# Minibinder design against a secreted protein from Caridea

The target is a secreted protein from Caridea.

Target sequence: MKPATLFVVFLCLMGASAQRRRTLESYFDSRKNIEKLIDCFVGVQACTAVEQKIKDQAIATMSNFGQCPVTHCKTQKEREDMQKSMQLLQTKYPDLWNRLVGALILGIDFGRK

Starting binder sequence: NKRRALEREIERLKREIDRKLEREKDPERARRIRMLKNIAMFAGKDDLELQVELLKALLEEAD

Modelled complex:
């Protein structure tokens, strides 16, 4: 009875861990998800409040050499997710990465002047 | 070799940007230039040709 109870709790914990691990990678499996986010970053489309928070975190991370500062990433999970997202964007969608960085430095997508 | 030439060019560009930062009188503009320099270095950390292009673009914008 006690051993079976511990086994069930252990399986639930393992399942929750596996689910968390794959959530970020699943999001990145859809190029459309990433294109929508980049469109907001570069100003083609307005950012939702969540997207704006992610944009602010991403800029802070890039300007801090790939480490999200505590001012923008309040938990360890937020820091790890942002840092992994940067790696995934650069490796899976290098064209979208280049579009993002170019817009930030050159103002190409936002500059009227 | 090509890698060494890119590294020298990166150091030269960083020095030029730093000189502009020292002369910049507007603290908000200085903060923006420093932020963009860090972004360029991070974005091009694994692609030195990209890093050179981003630093050149930033240097032109700082004029």
């Amino acid at each position: 009875m006690k051993p079976a109870t511990l086994f069930v709790v252990f399986l639930c914990l393992m399942g929750a861990s596996a689910q968390r691990r794959r959530t970020l990678e699943s999001y990145f499996d859809s190029r459309k998800n990433i294109e929508k986010l980049i469109d907001c970053f570069v100003g083609v489309q307005a950012c939702t409040a969540v997207e704006q928070k992610i944009k602010d975190q991403a800029i802070a991370t890039m300007s801090n050499f790939g480490q999200c500062p505590v001012t923008h990433c309040k938990t360890q999970k937020e820091r790890e997710d942002m840092q992994k997202s940067m790696q995934l964007l650069q490796t899976k969608y290098p064209d979208l990465w280049n579009r993002l960085v170019g817009a930030l430095i050159l103002g190409i997508d936002f500059g009227r002047k | 070799n090509k890698r060494r030439a890119l590294e020298r060019e990166i150091e030269r560009l960083k020095r030029e940007i730093d000189r502009k930062l020292e002369r910049e009188k507007d603290p908000e503009r200085a903060r923006r230039i420093r932020m963009l320099k860090n972004i360029a270095m991070f974005a091009g950390k694994d692609d030195l040709e990209l890093q050179v292009e981003l630093l050149k673009a930033l240097l032109e914008e700082a004029d």

None of these binders has been made or assayed, so every structure and every effect on binding is a prediction.

## Binder helix 2 and its neighbours

The first candidate combines F42M and K45Q, and it ranks lower than the starting design, which remains the incumbent. The binder's Phe42, in helix 2, lies against the target's Met62, Phe65, Gly66 and Trp97, while its loop residue Lys45 only grazes target Gln90. The mutant cannot be placed reliably. Flexible methionine may fill this largely nonpolar site less well than a flat ring, although the two mutations cannot be separated.

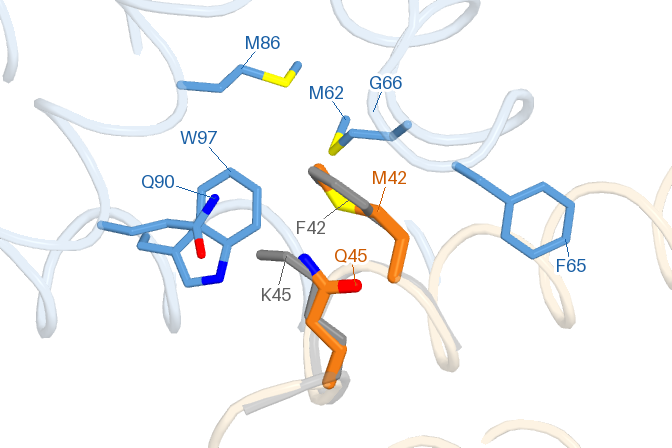
F42M and K45Q near target Phe65, Gln90 and Trp97, with old side chains gray, new ones orange and target residues blue. Throughout, dashed lines are the polar contacts of just the one model drawn; only those that persist from model to model count as bonds in the text.

N38I with A57F also ranks lower and is dropped. In the incumbent, Asn38 of helix 2 hydrogen-bonds to the backbone of target Ser63 and rests against Phe65, while Ala57 of helix 3 meets target Leu106. Isoleucine's side chain cannot make that bond, and phenylalanine needs far more room than alanine. Either could explain why no dependable binding pose emerges.

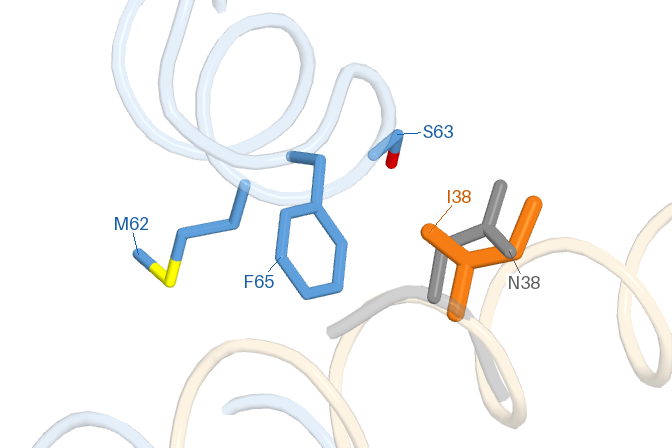
N38I beside target Met62, Ser63 and Phe65.

With L36K and K45R, the modelled interaction gets stronger, and this candidate becomes the incumbent. Lys36, in helix 2, keeps the leucine's contact with target Ile105 and also reaches Phe110, a reminder that much of a lysine side chain is hydrocarbon. Arg45 hydrogen-bonds to target Gln90, which the lysine hardly reached, and the binder's Ile39 gains contact with Ile105. Both mutations plausibly contribute.

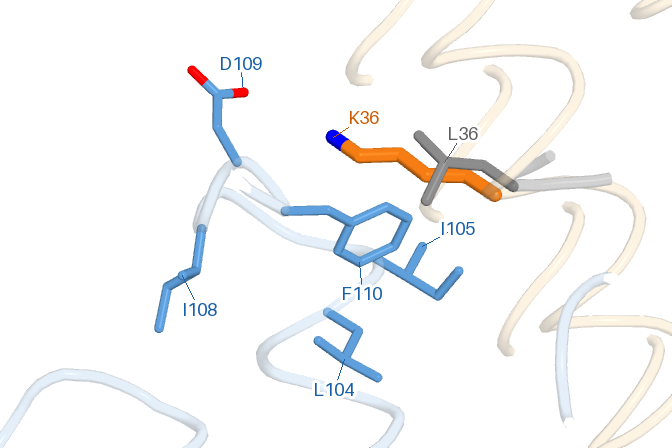
L36K near target Ile105 and Phe110.

## Helices 2 and 3 around the target's Trp97

L50D leaves the ranking about the same and is not kept. Leu50, in binder helix 3, only brushes target Trp97 and Asn98, and the aspartate makes no lasting contact. The binder's Ile39 picks up target Leu104. That a charge can replace a nonpolar group so quietly suggests a peripheral position.

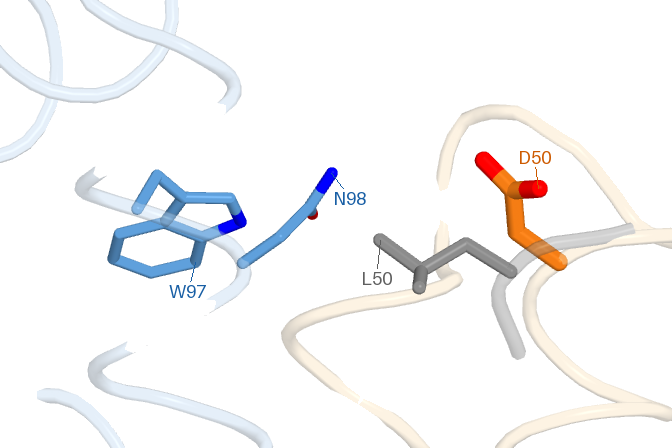
L50D near target Trp97 and Asn98.

The candidate carrying E28R and F42L ranks far lower, so the incumbent stays. Glu28, in helix 2, has no steady contact with the target, whereas Phe42 is surrounded by target Met62, Phe65, Gly66 and Trp97. No reliable complex is predicted. Leucine's smaller, nonaromatic surface is the likelier cause, though the charge reversal could also matter.

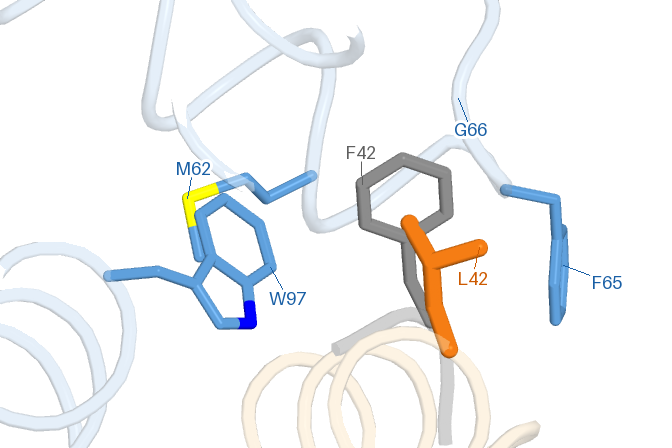
F42L among target Met62, Phe65, Gly66 and Trp97.

L54Y alone strengthens the modelled interaction and is carried forward. Leu54, in binder helix 3, rests on target Val101. Tyrosine keeps that contact, extends to Ile105 and hydrogen-bonds to Asn98, while the binder's Ile39 trades target Ile105 for Leu104. A ring with a polar tip appears to suit this stretch of target helix, where nonpolar side chains lie beside an amide.

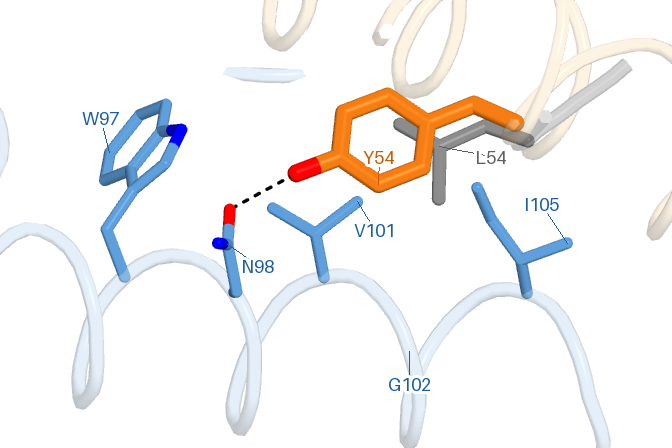
L54Y beside target Asn98, Val101 and Ile105.

Pairing F42R with E61M gives a much weaker modelled interaction, and the pair is discarded. Phe42 occupies its site by target Met62 and Trp97, and Glu61, in helix 3, leans on target Leu106. The mutant has no trustworthy pose. Putting a charge among nonpolar groups is probably costly, but the methionine's share is unknown.

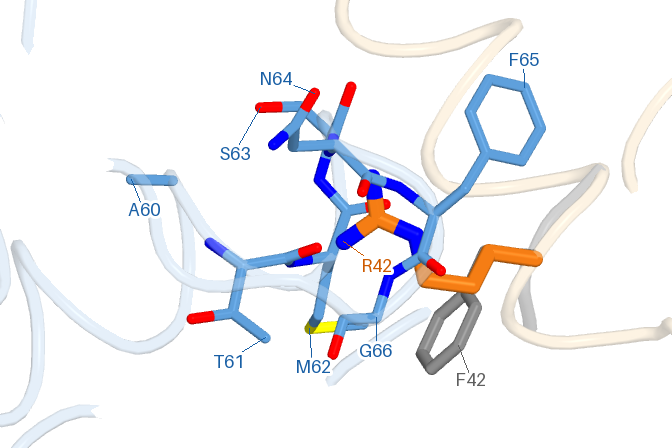
F42R laid onto the earlier design's pose, near target Met62, Phe65 and Gly66.

A40L together with F42L ranks far lower and is rejected, again without a reliable pose. Ala40, in helix 2, just reaches target Ile105, and a leucine there might crowd the interface. However, F42L has now accompanied a large drop with two different partners, which points toward the lost ring without proving it responsible.

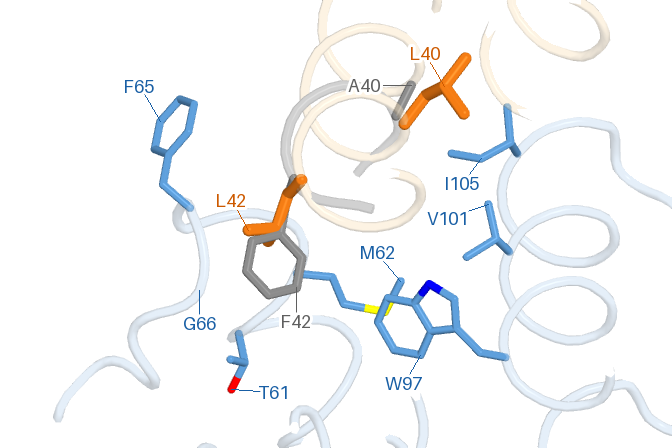
F42L and A40L near target Met62, Trp97, Val101 and Ile105.

Y54Q makes the modelled interaction much weaker, so the binder keeps Tyr54. Glutamine still lies against target Val101 and Ile105 but lacks the hydrogen bond to Asn98. The backbone bond from binder Ala43 to target Trp97 disappears too. An amide may be poorly accommodated against these nonpolar side chains, disturbing the neighbouring fit.

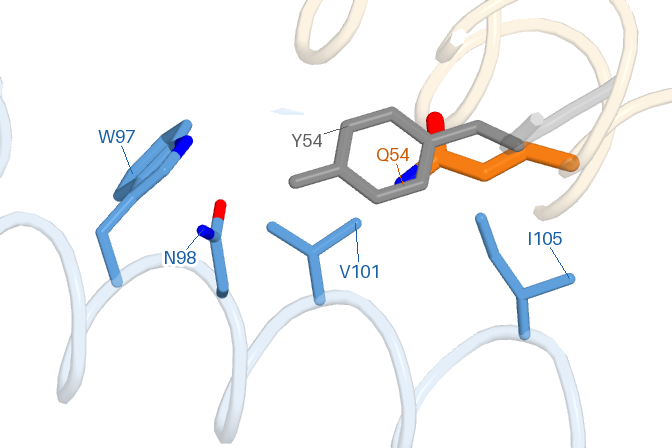
Y54Q beside target Asn98, Val101 and Ile105.

Y54A ranks about level with the incumbent, which is retained. Alanine gives up the Asn98 bond and makes only glancing contact with target Val101, Ile105 and Phe110, while binder Leu50 settles against Asn98. Losing the tyrosine's bond therefore cannot by itself explain the glutamine result. Repacking may compensate here, but the contacts do not fully explain why alanine matches tyrosine when leucine does not.

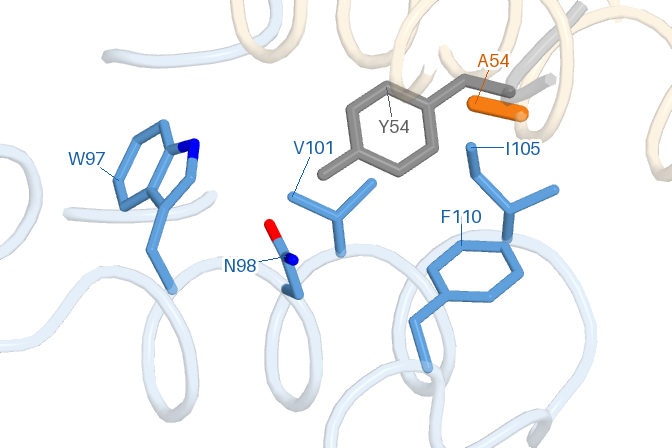
Y54A near target Asn98, Val101, Ile105 and Phe110.

## The Met62 and Leu106 sides of the target surface

With I39W and D46N, the candidate ranks far lower and is set aside. Ile39, in binder helix 2, fits against target Met62, Ser63 and Leu104, while the loop residue Asp46 scarcely meets target Gln90. No convincing pose remains. Tryptophan may be too bulky for the isoleucine's space, although removing the aspartate's charge could contribute.

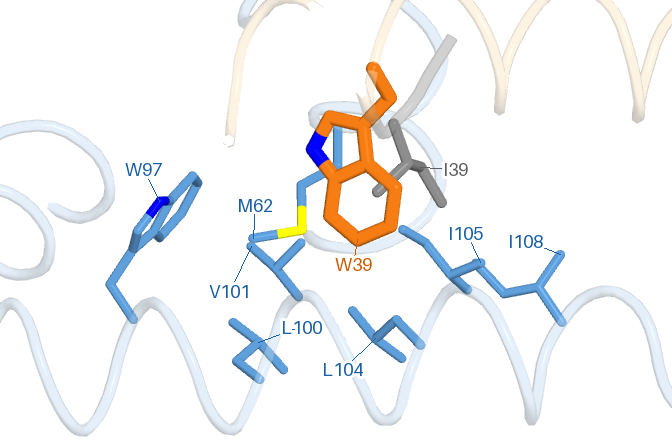
I39W near target Met62, Trp97, Val101 and Leu104.

M35E and E61R leave the modelled interaction essentially unchanged, and neither is adopted. Position 35, in helix 2, skims target Ile59 and Ser63 with either side chain. Arg61 leans on target Leu106 as the glutamate did, suggesting that this contact is indifferent to the sign of the charge. Binder Asn38 loses its bond to target Ser63 and its contact with Phe65, so these seem dispensable here.

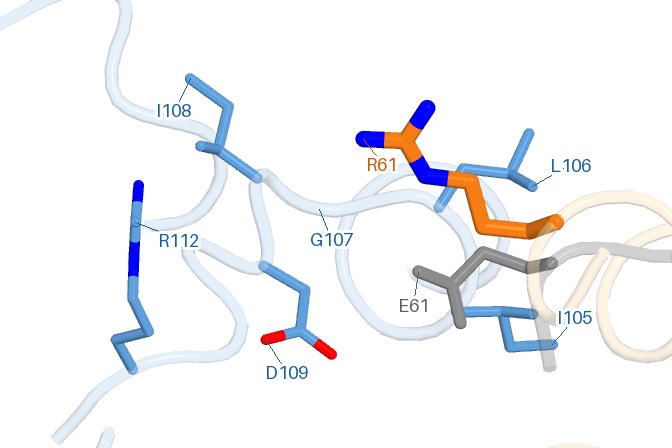
E61R near target Leu106, Asp109 and Arg112.

The combination of F42W and A43G ranks higher and becomes the incumbent. Trp42 keeps the phenylalanine's contacts, adds target Met86 and hydrogen-bonds to the backbone of Phe65, as befits a larger ring with an NH donor. Its helix 2 neighbour Gly43 gives up alanine's packing on target Trp97 and Val101 but retains the backbone bond to Trp97. Glycine may make room for the ring, though neither mutation is tried alone.

Elsewhere, binder Ala40 and Leu50 gain contact with target Ile105 and Asn98, respectively. The hydrogen bond from binder Tyr54 moves to the Asn98 backbone, and binder Glu61 leaves target Leu106.

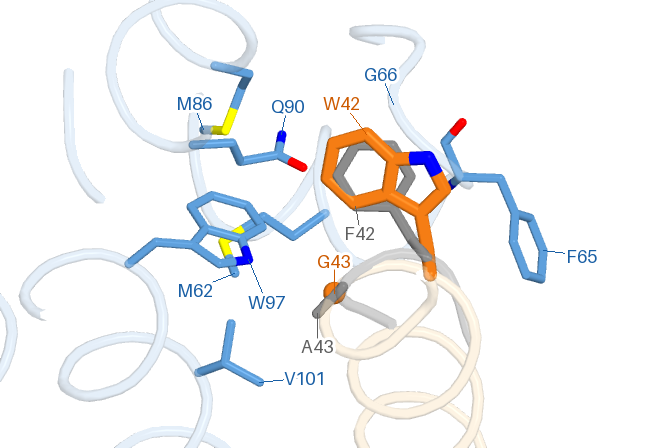
F42W and A43G near target Phe65, Met86, Trp97 and Val101.

Y54R plus A57E weakens the modelled interaction greatly, and the incumbent stands. Tyr54 now covers target Val101, Gly102 and Ile105, with Ala57 lightly touching target Leu106. The mutant cannot be positioned with confidence. Both mutations bring charge to a mainly nonpolar surface, which may be the problem, in keeping with the poor result for glutamine at 54.

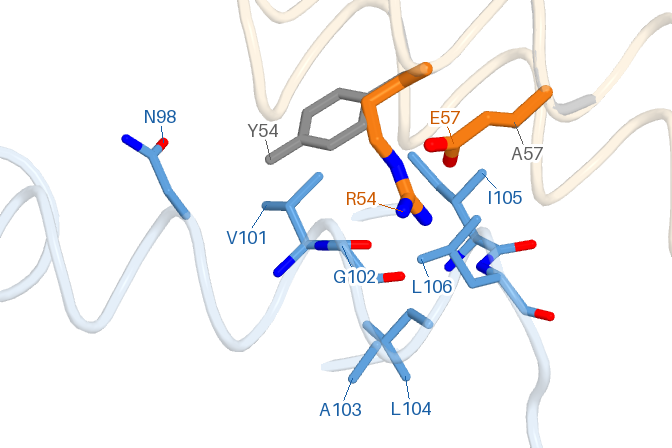
Y54R and A57E laid onto the earlier design's pose, near target Val101, Ile105 and Leu106.

## Binder loops and the rim of the interface

K25P with G44S yields a stronger modelled interaction, and both are carried forward. Neither position, 25 in a loop or 44 in helix 2, contacts the target steadily before or after. Binder Tyr54 gains target Leu106 and binder Leu58 gains Ile105, while Tyr54 and Leu50 lose their interactions with Asn98. Proline and serine restrict the backbone more than the residues they replace and might steady the fold, but direct contacts do not explain the gain.

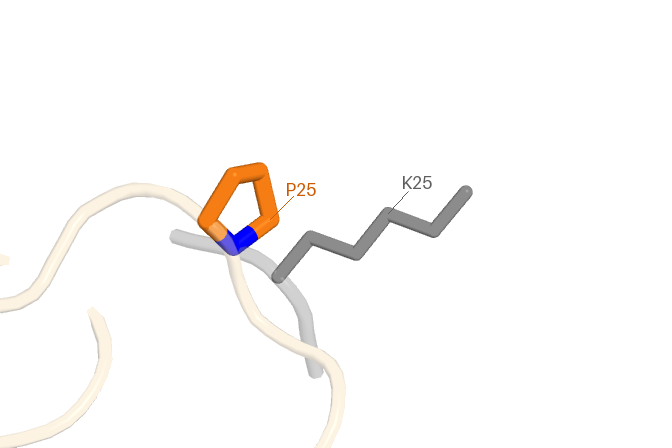
K25P, with no target residue close enough to be drawn.

M41I and L50M rank on a par with the incumbent and are not retained. Ile41, in helix 2, sits more fully against target Phe65 than the methionine did, while position 50 still just brushes target Asn98. The added nonpolar contact brings no evident benefit.

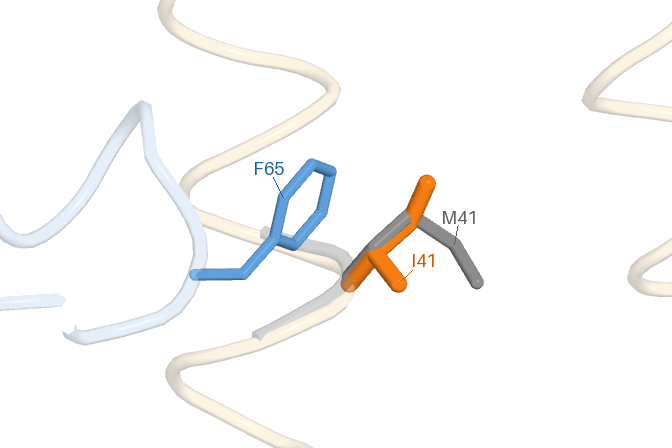
M41I beside target Phe65.

For D47N with A57I, the modelled interaction holds steady, so the incumbent stays. Loop position 47 makes no lasting target contact in either form. Ile57 presses on target Leu106 more than alanine did, but binder Tyr54 loses that same partner, so one contact may simply replace another.

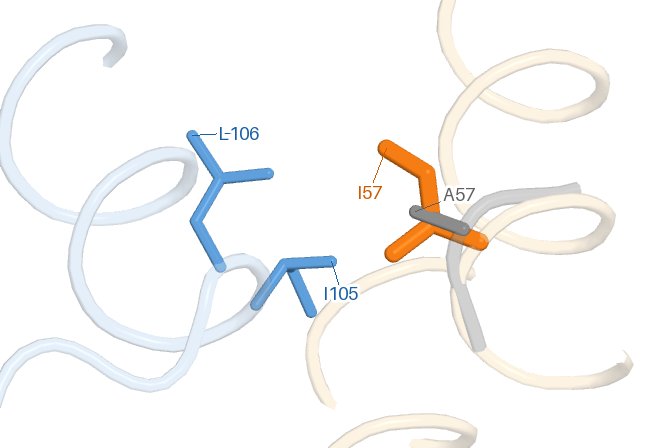
A57I beside target Ile105 and Leu106.

Combining D47N and L50M likewise leaves the ranking about where it was, and the candidate is not adopted. Asn47 stays clear of the target, and Met50 loses the leucine's faint contact with target Asn98. Both positions appear tolerant of these changes.

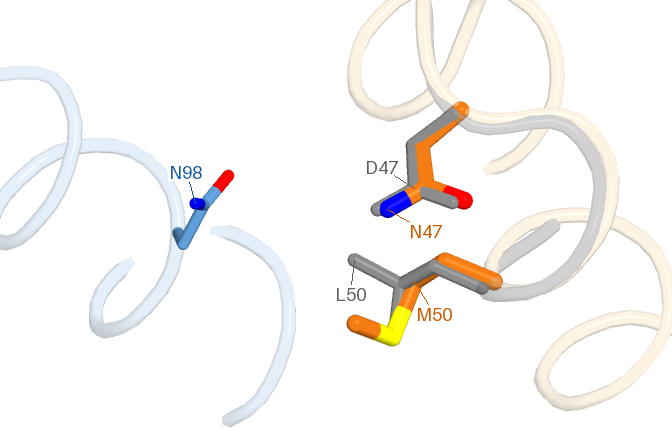
L50M and D47N, with target Asn98.

## What the target asks of a binder

The best design overall carries K25P, L36K, F42W, A43G, G44S, K45R and L54Y. It ranks far higher than the starting design, and its interface is predicted with confidence.

Final binder sequence: NKRRALEREIERLKREIDRKLEREPDPERARRIRMKKNIAMWGSRDDLELQVEYLKALLEEAD

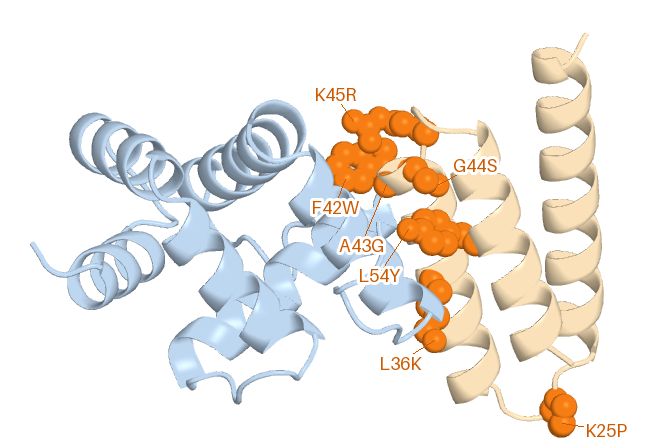
The whole final complex, with the target pale blue, the binder pale orange and side chains that differ from the start as orange spheres.

The predictions favor a large aromatic residue at binder position 42, against target Met62, Phe65, Gly66, Met86 and Trp97. The best combination is Trp42 beside Gly43, with hydrogen bonds to the target's Phe65 backbone and Trp97, respectively. Every candidate with methionine, leucine or arginine at 42 ranks lower, though each carries another mutation.

Along target Val101 to Leu106, they favor tyrosine at binder position 54, which in the final design hydrogen-bonds to the target's Gly102 backbone. Alanine is tolerated in the one setting tried, whereas glutamine, and arginine paired with Glu57, are best avoided. Binder Lys36, Ile39, Ala40 and Leu58 add hydrocarbon surface around target Ile105, and enlarging 39 or 40 appears risky.

At the edges, the predictions favor binder Arg45 reaching target Gln90 and are consistent with keeping Asn38 by the target's Ser63 backbone. Pro25 and Ser44 are favored as a pair despite lacking steady target contacts. Binder positions 41, 47 and 50 accept the changes tried, with no predicted gain in binding.